Side-chain changes in a minibinder against YeaC

The target was the uncharacterized protein YeaC from Escherichia coli.

Target sequence: MNLDDIINSMMPEVYQRLSTAVELGKWPDGVALTEEQKENCLQLVMLWQARHNIEAQHMTIDTNGQMVMKSKQQLKEDFGISAKPIAMFK

Starting binder sequence: SNKFLRAIARLQRQSRREKAKLWDKYSRKLVEAMAKIKSKRKLSKALLRILKKLNRKVDRVIDKYERKAAREAAN

Co-folded model of the target and the binder:
């Protein structure tokens, strides 16, 4: 199966929800994932991470010896600081 | 003005809430389709159709709230 087109069409917010569903074992309404659903979620999550190089970012050590967590925090601060009012709906 | 800033904050909350509902709904639809469709060709087509529809709906939410914000700025 060619998943490249699917992963390229998948927004980060969908990835986040699949990752959370696997972590918690349930959908937001409390319904449990079946074993097959969990395997399918993991497949998409892992392909997303590989396509977007998320694991490499998480393993990077900065000049202060801190792992990964700083890069996520920095991205949030950059978008929050420079966002224009109308662009804030994207 | 404080009135304008409060109005924009309200619109942002509403926009985030509408988008979150779409992301929740369609994330589940993706995984349900993967469990239901066994043909790789049909599955790939269905997943892309689900994502394309989601992205179009999210774009419409964004456009709606941009127009609402523009009206607030004109007041």
């Amino acid at each position: 199966m060619n998943l490249d087109d699917i992963i390229n069409s998948m927004m980060p917010e969908v990835y986040q929800r699949l990752s959370t569903a696997v972590e918690l074992g349930k959908w937001p309404d409390g319904v449990a994932l079946t074993e097959e659903q969990k395997e399918n979620c993991l497949q998409l999550v892992m392909l997303w991470q590989a396509r977007h190089n998320i694991e490499a970012q998480h393993m990077t050590i900065d000049t202060n010896g801190q792992m990964v967590m700083k890069s996520k925090q920095q991205l949030k601060e950059d978008f929050g600081i420079s966002a224009k009012p109308i662009a804030m709906f994207k | 003005s404080n009135k304008f800033l409060r109005a924009i904050a309200r619109l942002q909350r509403q926009s985030r809430r509408e988008k979150a509902k779409l992301w929740d709904k369609y994330s589940r639809k993706l995984v349900e389709a993967m469990a239901k469709i066994k043909s790789k060709r049909k599955l790939s087509k269905a997943l892309l159709r689900i994502l394309k529809k989601l992205n179009r709906k999210v774009d419409r939410v964004i456009d709606k709230y941009e127009r609402k914000a523009a009206r607030e700025a004109a007041n």

All structures and binding effects described here were computed, and confirming them would take experiments.

1. Changing alanine 35 to asparagine, leucine 54 to serine and isoleucine 62 to phenylalanine made the binder rank far worse than the starting design, which remained the current lead. Asn35 added a hydrogen bond to target Asn40, but Phe62 gave up the isoleucine's packing against target Phe89 and only grazed Lys90. Ser54 lost a marginal contact with target Val14. The loosening around Phe89 may have outweighed the new bond.

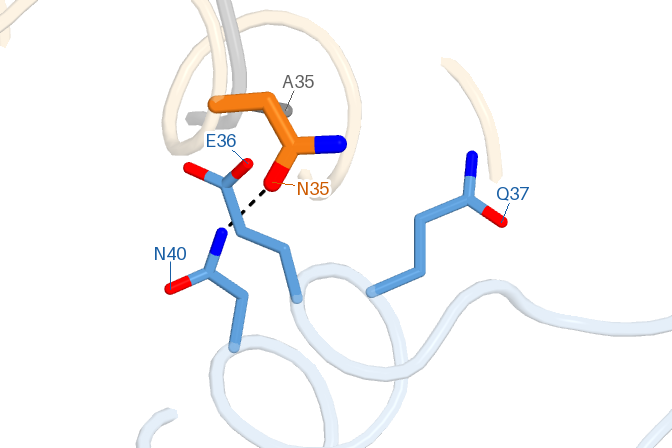
Alanine 35 to asparagine beside target Glu36, Gln37 and Asn40, with the old side chain gray, the new one orange and target residues blue. Dashes in these pictures mark polar contacts in a single prediction; the text counts only contacts that most of the models share.

2. Glutamine 12 to arginine, lysine 19 to isoleucine, alanine 20 to serine and tryptophan 23 to leucine left the ranking about level and were not kept. Ile19 could not make the lysine's hydrogen bonds to the target backbone at Phe89 and Lys90. New bonds from Arg12 to the backbone of target Met88 and from Ser20 to target Arg17 perhaps compensated. Leu23, like the tryptophan, lay against target Glu13 and Arg17.

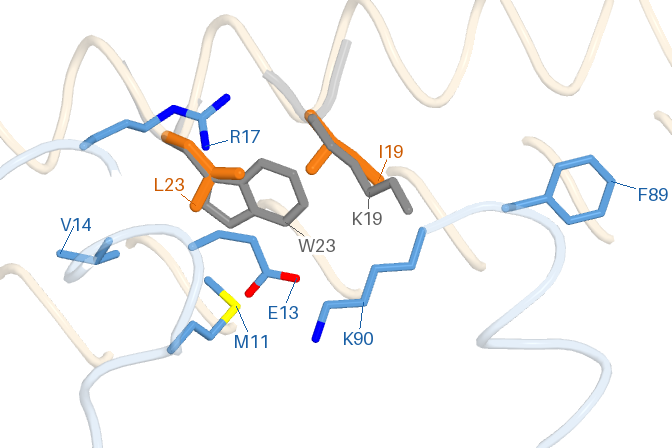
Tryptophan 23 to leucine and lysine 19 to isoleucine, with target Glu13, Arg17, Phe89 and Lys90.

3. With glutamine 12 to arginine, tryptophan 23 to glutamate and serine 27 to threonine, the design ranked better and became the current lead. In the binder's first helix, Glu23 formed a salt bridge with target Arg17, although it sat near the like charge of target Glu13. Thr27, a methyl group larger than serine, packed against target Val14, Arg17 and Leu18, which the serine had only brushed. Arg12 kept the contact with target Phe89. No single change could be credited.

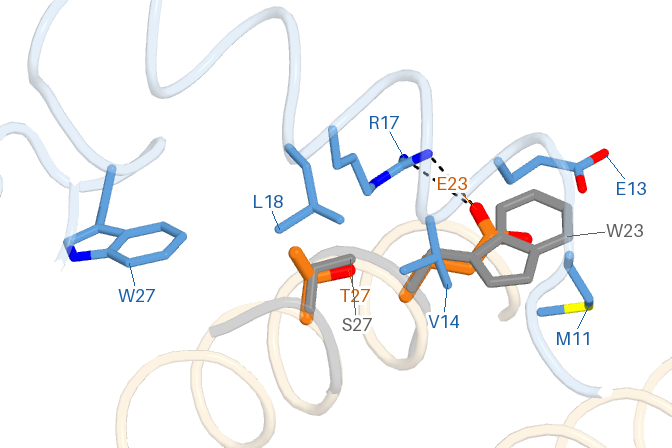
Tryptophan 23 to glutamate and serine 27 to threonine, with target Glu13, Val14, Arg17 and Leu18.

4. Leucine 11 to tyrosine, serine 15 to leucine, asparagine 55 to serine and isoleucine 62 to phenylalanine were together expected to hurt. The shorter Ser55 lost a hydrogen bond to the backbone of target Ser9. Tyr11 stayed on target Phe89, but Leu15 and Phe62 met target Ile86 instead, and binder Lys19 lost both its bonds to the target backbone. The added bulk may have displaced the target's C-terminal tail.

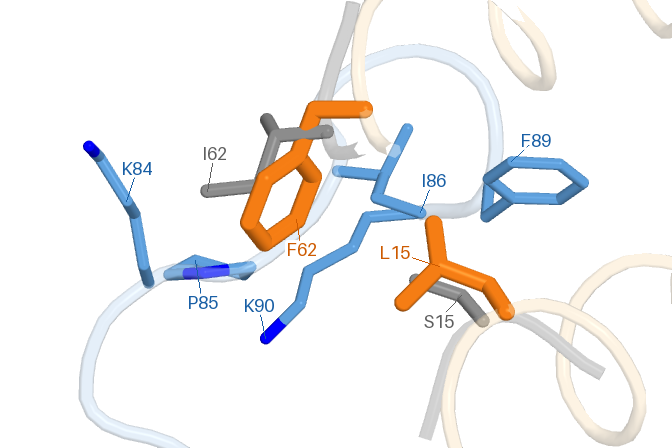
Isoleucine 62 to phenylalanine and serine 15 to leucine, with target Lys84, Ile86, Phe89 and Lys90.

5. A variant combining arginine 12 to tryptophan, leucine 30 to arginine, methionine 34 to tyrosine and tyrosine 65 to alanine ranked far worse. In the current lead, Arg12 and Tyr65 touched target Phe89, while Leu30 and Met34 made nonpolar contact with target Leu44. The variant could not be placed reliably on the target, so its contacts offered no explanation.

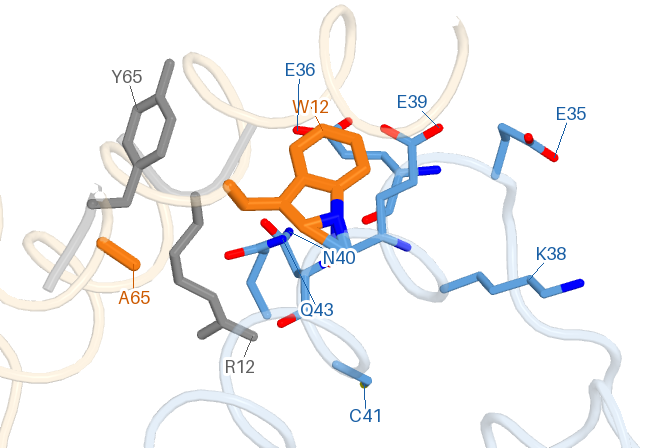
Arginine 12 to tryptophan and tyrosine 65 to alanine, with the old binder overlaid on the new pose near target Glu36, Asn40 and Gln43.

6. The ranking hardly moved after arginine 13 to glutamate, glutamate 23 to threonine, arginine 41 to glutamate and serine 44 to leucine, and the current lead stood. Binder positions 13 and 41 had no lasting target contact with either charge. Thr23 lost the salt bridge to target Arg17 but also escaped the like charge of Glu13, possibly an even trade. Binder Leu44 met target Phe89 in place of Met1.

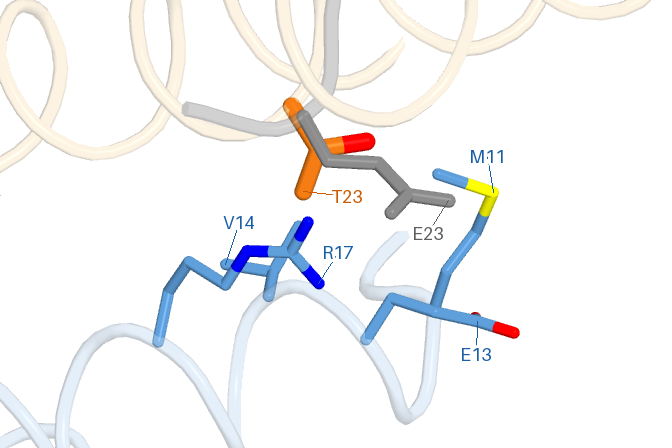
Glutamate 23 to threonine, with target Glu13, Val14 and Arg17.

7. On its own, aspartate 24 to glutamine was expected to hurt. Gln24 still rested against target Pro28, but its neutral amide could not replace the salt bridge to target Arg17. This suggested that the negative charge mattered here.

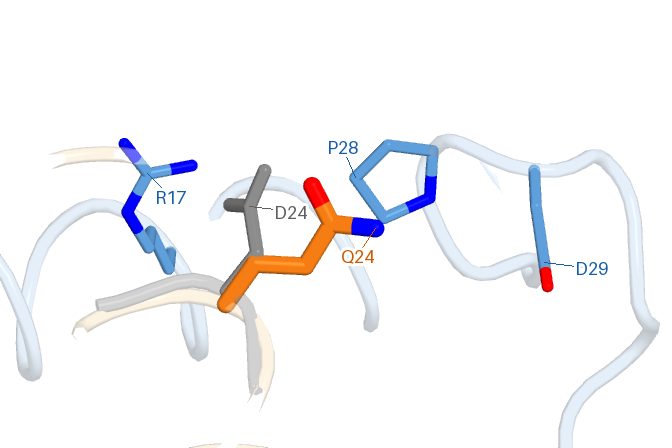
Aspartate 24 to glutamine, with target Arg17, Pro28 and Asp29.

8. Serine 15 to phenylalanine, glutamate 23 to tyrosine, threonine 27 to alanine and leucine 51 to asparagine ranked far worse as a set. Phe15 lay against target Phe89 and Lys90, and Tyr23 kept the glutamate's packing without its salt bridge. Ala27 retained only target Leu18, while Asn51 exchanged packing on target Ile6, Ser9 and Met10 for a hydrogen bond to Ser9. The trial could not separate these effects.

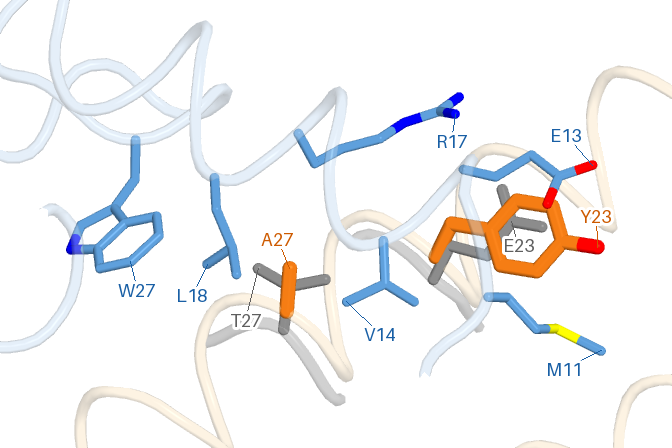
Glutamate 23 to tyrosine and threonine 27 to alanine, with target Met11, Glu13, Arg17 and Leu18.

9. Alanine 20 to serine made no appreciable difference to the ranking and was not carried forward. The new hydroxyl bonded to target Arg17, which the alanine had scarcely reached, but packing elsewhere was lost, including that of binder Asp24 on target Pro28. An extra hydrogen bond may gain little when it replaces bonds to water.

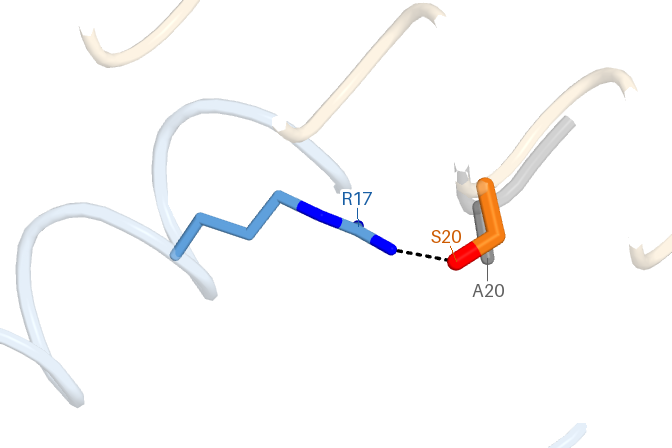
Alanine 20 to serine beside target Arg17.

10. The design ranked far worse with threonine 27 to tryptophan, arginine 28 to tyrosine, isoleucine 62 to glutamine and glutamate 66 to phenylalanine. No dependable binding arrangement emerged, leaving the cause uncertain. Plausible liabilities were a large ring where Thr27 had fitted against the target helix, and removal of the charge that paired with target Asp29.

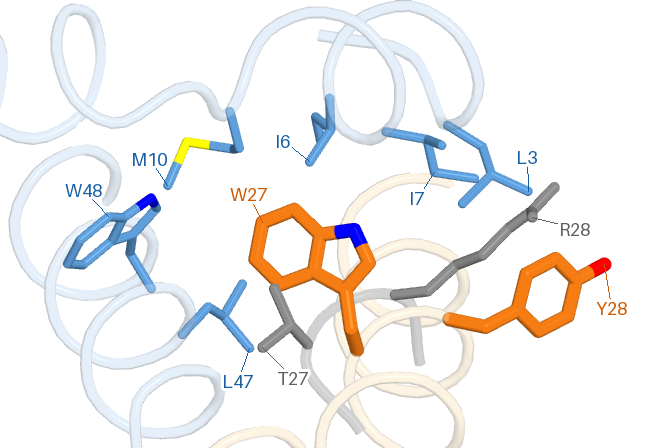
Threonine 27 to tryptophan and arginine 28 to tyrosine, with the old binder overlaid on the new pose near target Ile6, Met10 and Trp48.

11. Arginine 12 to leucine, aspartate 24 to glutamine and tyrosine 65 to leucine were expected to hurt greatly. The binder's position was too uncertain for new contacts to be read. Gln24 had already been unfavorable alone, and replacing two residues that touched target Phe89 may have compounded the loss.

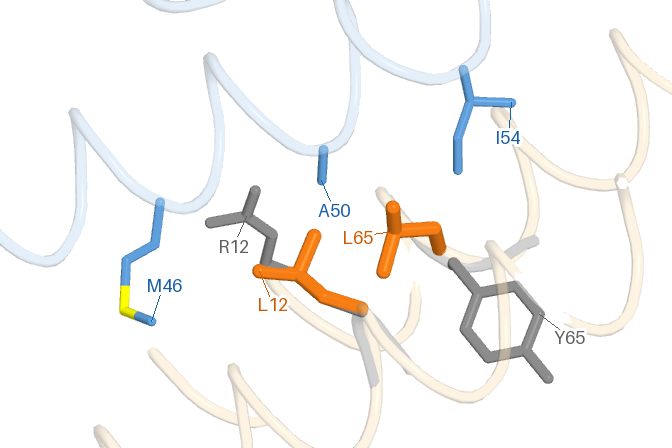
Arginine 12 to leucine and tyrosine 65 to leucine, with the old binder overlaid on the new pose near target Met46, Ala50 and Ile54.

12. The single change of arginine 28 to leucine ranked worse. Leucine preserved the packing on target Trp27 but lost the contact with target Val31 and the salt bridge to Asp29. The site appeared to suit arginine's combination of a long aliphatic stem and a charged tip.

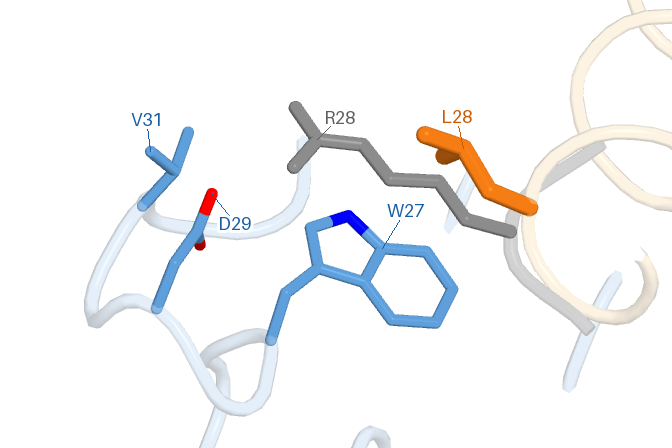
Arginine 28 to leucine, with target Trp27, Asp29 and Val31.

13. Made alone, glutamate 23 to tyrosine was expected to help, and this design became the current lead. The ring lay across target Glu13, Val14 and Arg17. Its broad, uncharged surface probably offered packing without repulsion from Glu13, enough to outweigh the lost salt bridge. The accompanying changes in trial 8 had evidently masked this benefit.

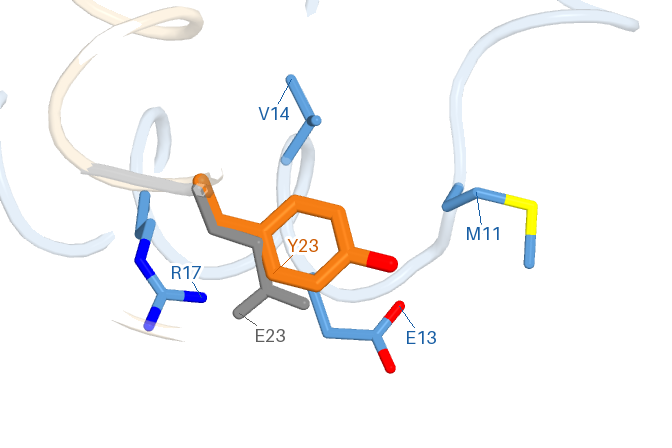
Glutamate 23 to tyrosine, with target Met11, Glu13, Val14 and Arg17.

14. Combining arginine 12 to phenylalanine, serine 15 to leucine, leucine 30 to valine and serine 44 to tyrosine gave a design that ranked far worse. Phe12 and Leu15 still met target Phe89, but binder Tyr65 lost that contact and Lys19 lost its bonds to the target's tail. The shorter Val30 scarcely reached target Leu44. Tyr44 traded target Met1 and Asn2 for Leu3 and Ile6. The new nonpolar contacts apparently did not repay the losses.

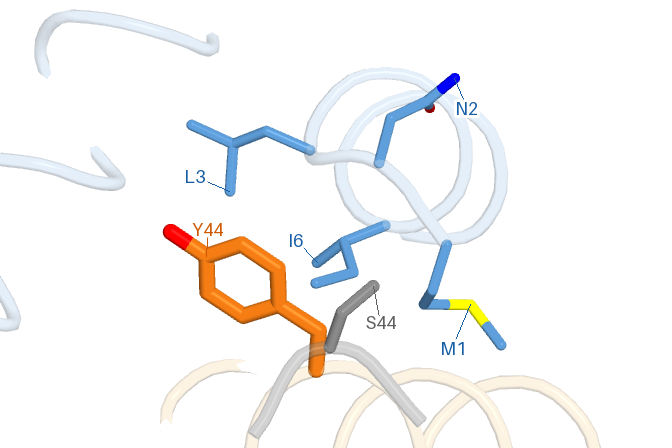
Serine 44 to tyrosine, with target Met1, Asn2, Leu3 and Ile6.

15. Threonine 27 to alanine, serine 44 to leucine, lysine 45 to arginine and leucine 51 to asparagine ranked slightly better, and all four entered the current lead. On the binder's second helix, Leu44 covered target Met1, Asn2 and Leu3, and Arg45 also reached Met1. Asn51 hydrogen-bonded to target Ser9 and the backbone of Ile6 while staying against Met10. Ala27 kept target Leu18 but lost Arg17. Because Tyr23, Ala27 and Asn51 were all present in trial 8, that result may have reflected Phe15 or the absence of Leu44 and Arg45.

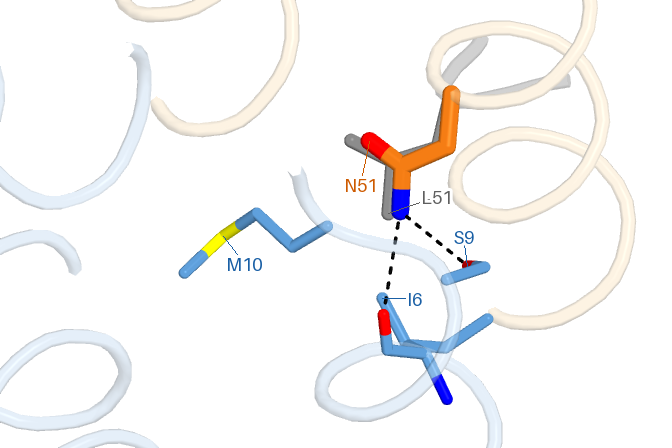
Leucine 51 to asparagine, with target Ile6, Ser9 and Met10.

16. Alanine 27 to methionine, arginine 28 to isoleucine, leucine 47 to isoleucine and leucine 48 to valine were expected to hurt severely. Met27 reached more of the target, and Val48 still touched target Met1 and Ile6. However, Ile47 made only glancing contact with Ile6, and Ile28 lost the salt bridge to target Asp29, a likely contributor given trial 12.

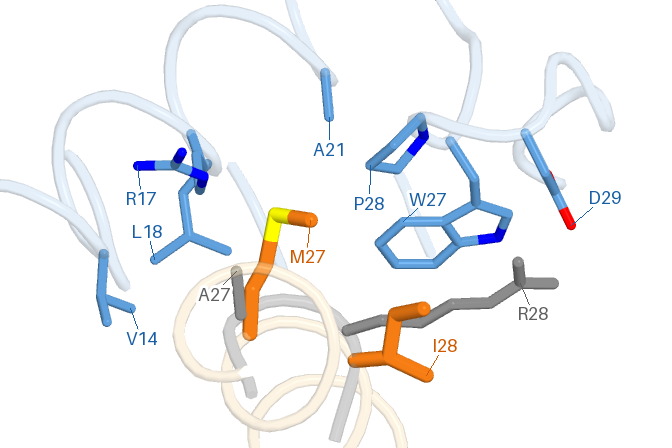
Alanine 27 to methionine and arginine 28 to isoleucine, with target Arg17, Leu18, Trp27 and Asp29.

The best design came from trial 15 and ranked far better than the start, with a confidently predicted interface. It differed from the start by Arg12, Tyr23, Ala27, Leu44, Arg45 and Asn51.

Final binder sequence: SNKFLRAIARLRRQSRREKAKLYDKYARKLVEAMAKIKSKRKLLRALLRINKKLNRKVDRVIDKYERKAAREAAN

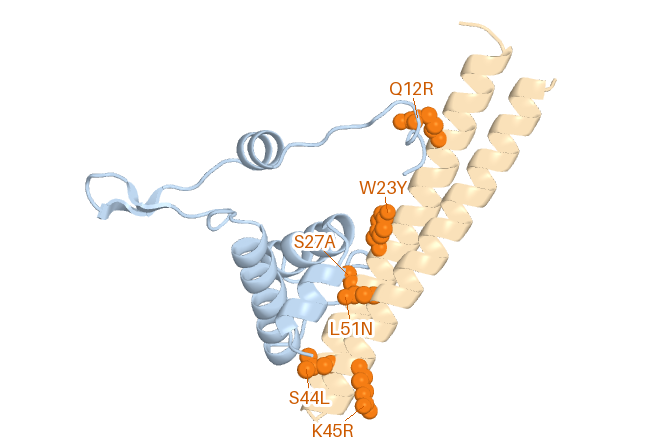
The final complex, with the target pale blue, the binder pale orange and side chains that differ from the start as orange spheres.

The predictions most clearly favored three features of the binder's first helix, each tested alone: an acidic Asp24 opposite target Arg17, a long, basic Arg28 against target Trp27 and Asp29, and a neutral, aromatic Tyr23 across target Glu13 and Arg17. Nearby, nonpolar Leu30, Val31 and Met34 covered the target helix from Gln37 to Leu44, and a small residue sufficed at binder position 27. With less direct support, the predictions favored binder leucines 44, 47 and 48 and a hydrogen-bonding Asn51 along the target's N-terminal segment. At the target's other end, they favored binder Arg12, Ile62 and Tyr65 around Phe89, with binder Lys19 bonding to the tail's backbone. The clearest changes to avoid were those removing the charge at binder position 24 or 28. Designs that enlarged binder Ser15 or replaced Leu30, Ile62 or Tyr65 also consistently ranked worse, although these changes were never tested alone.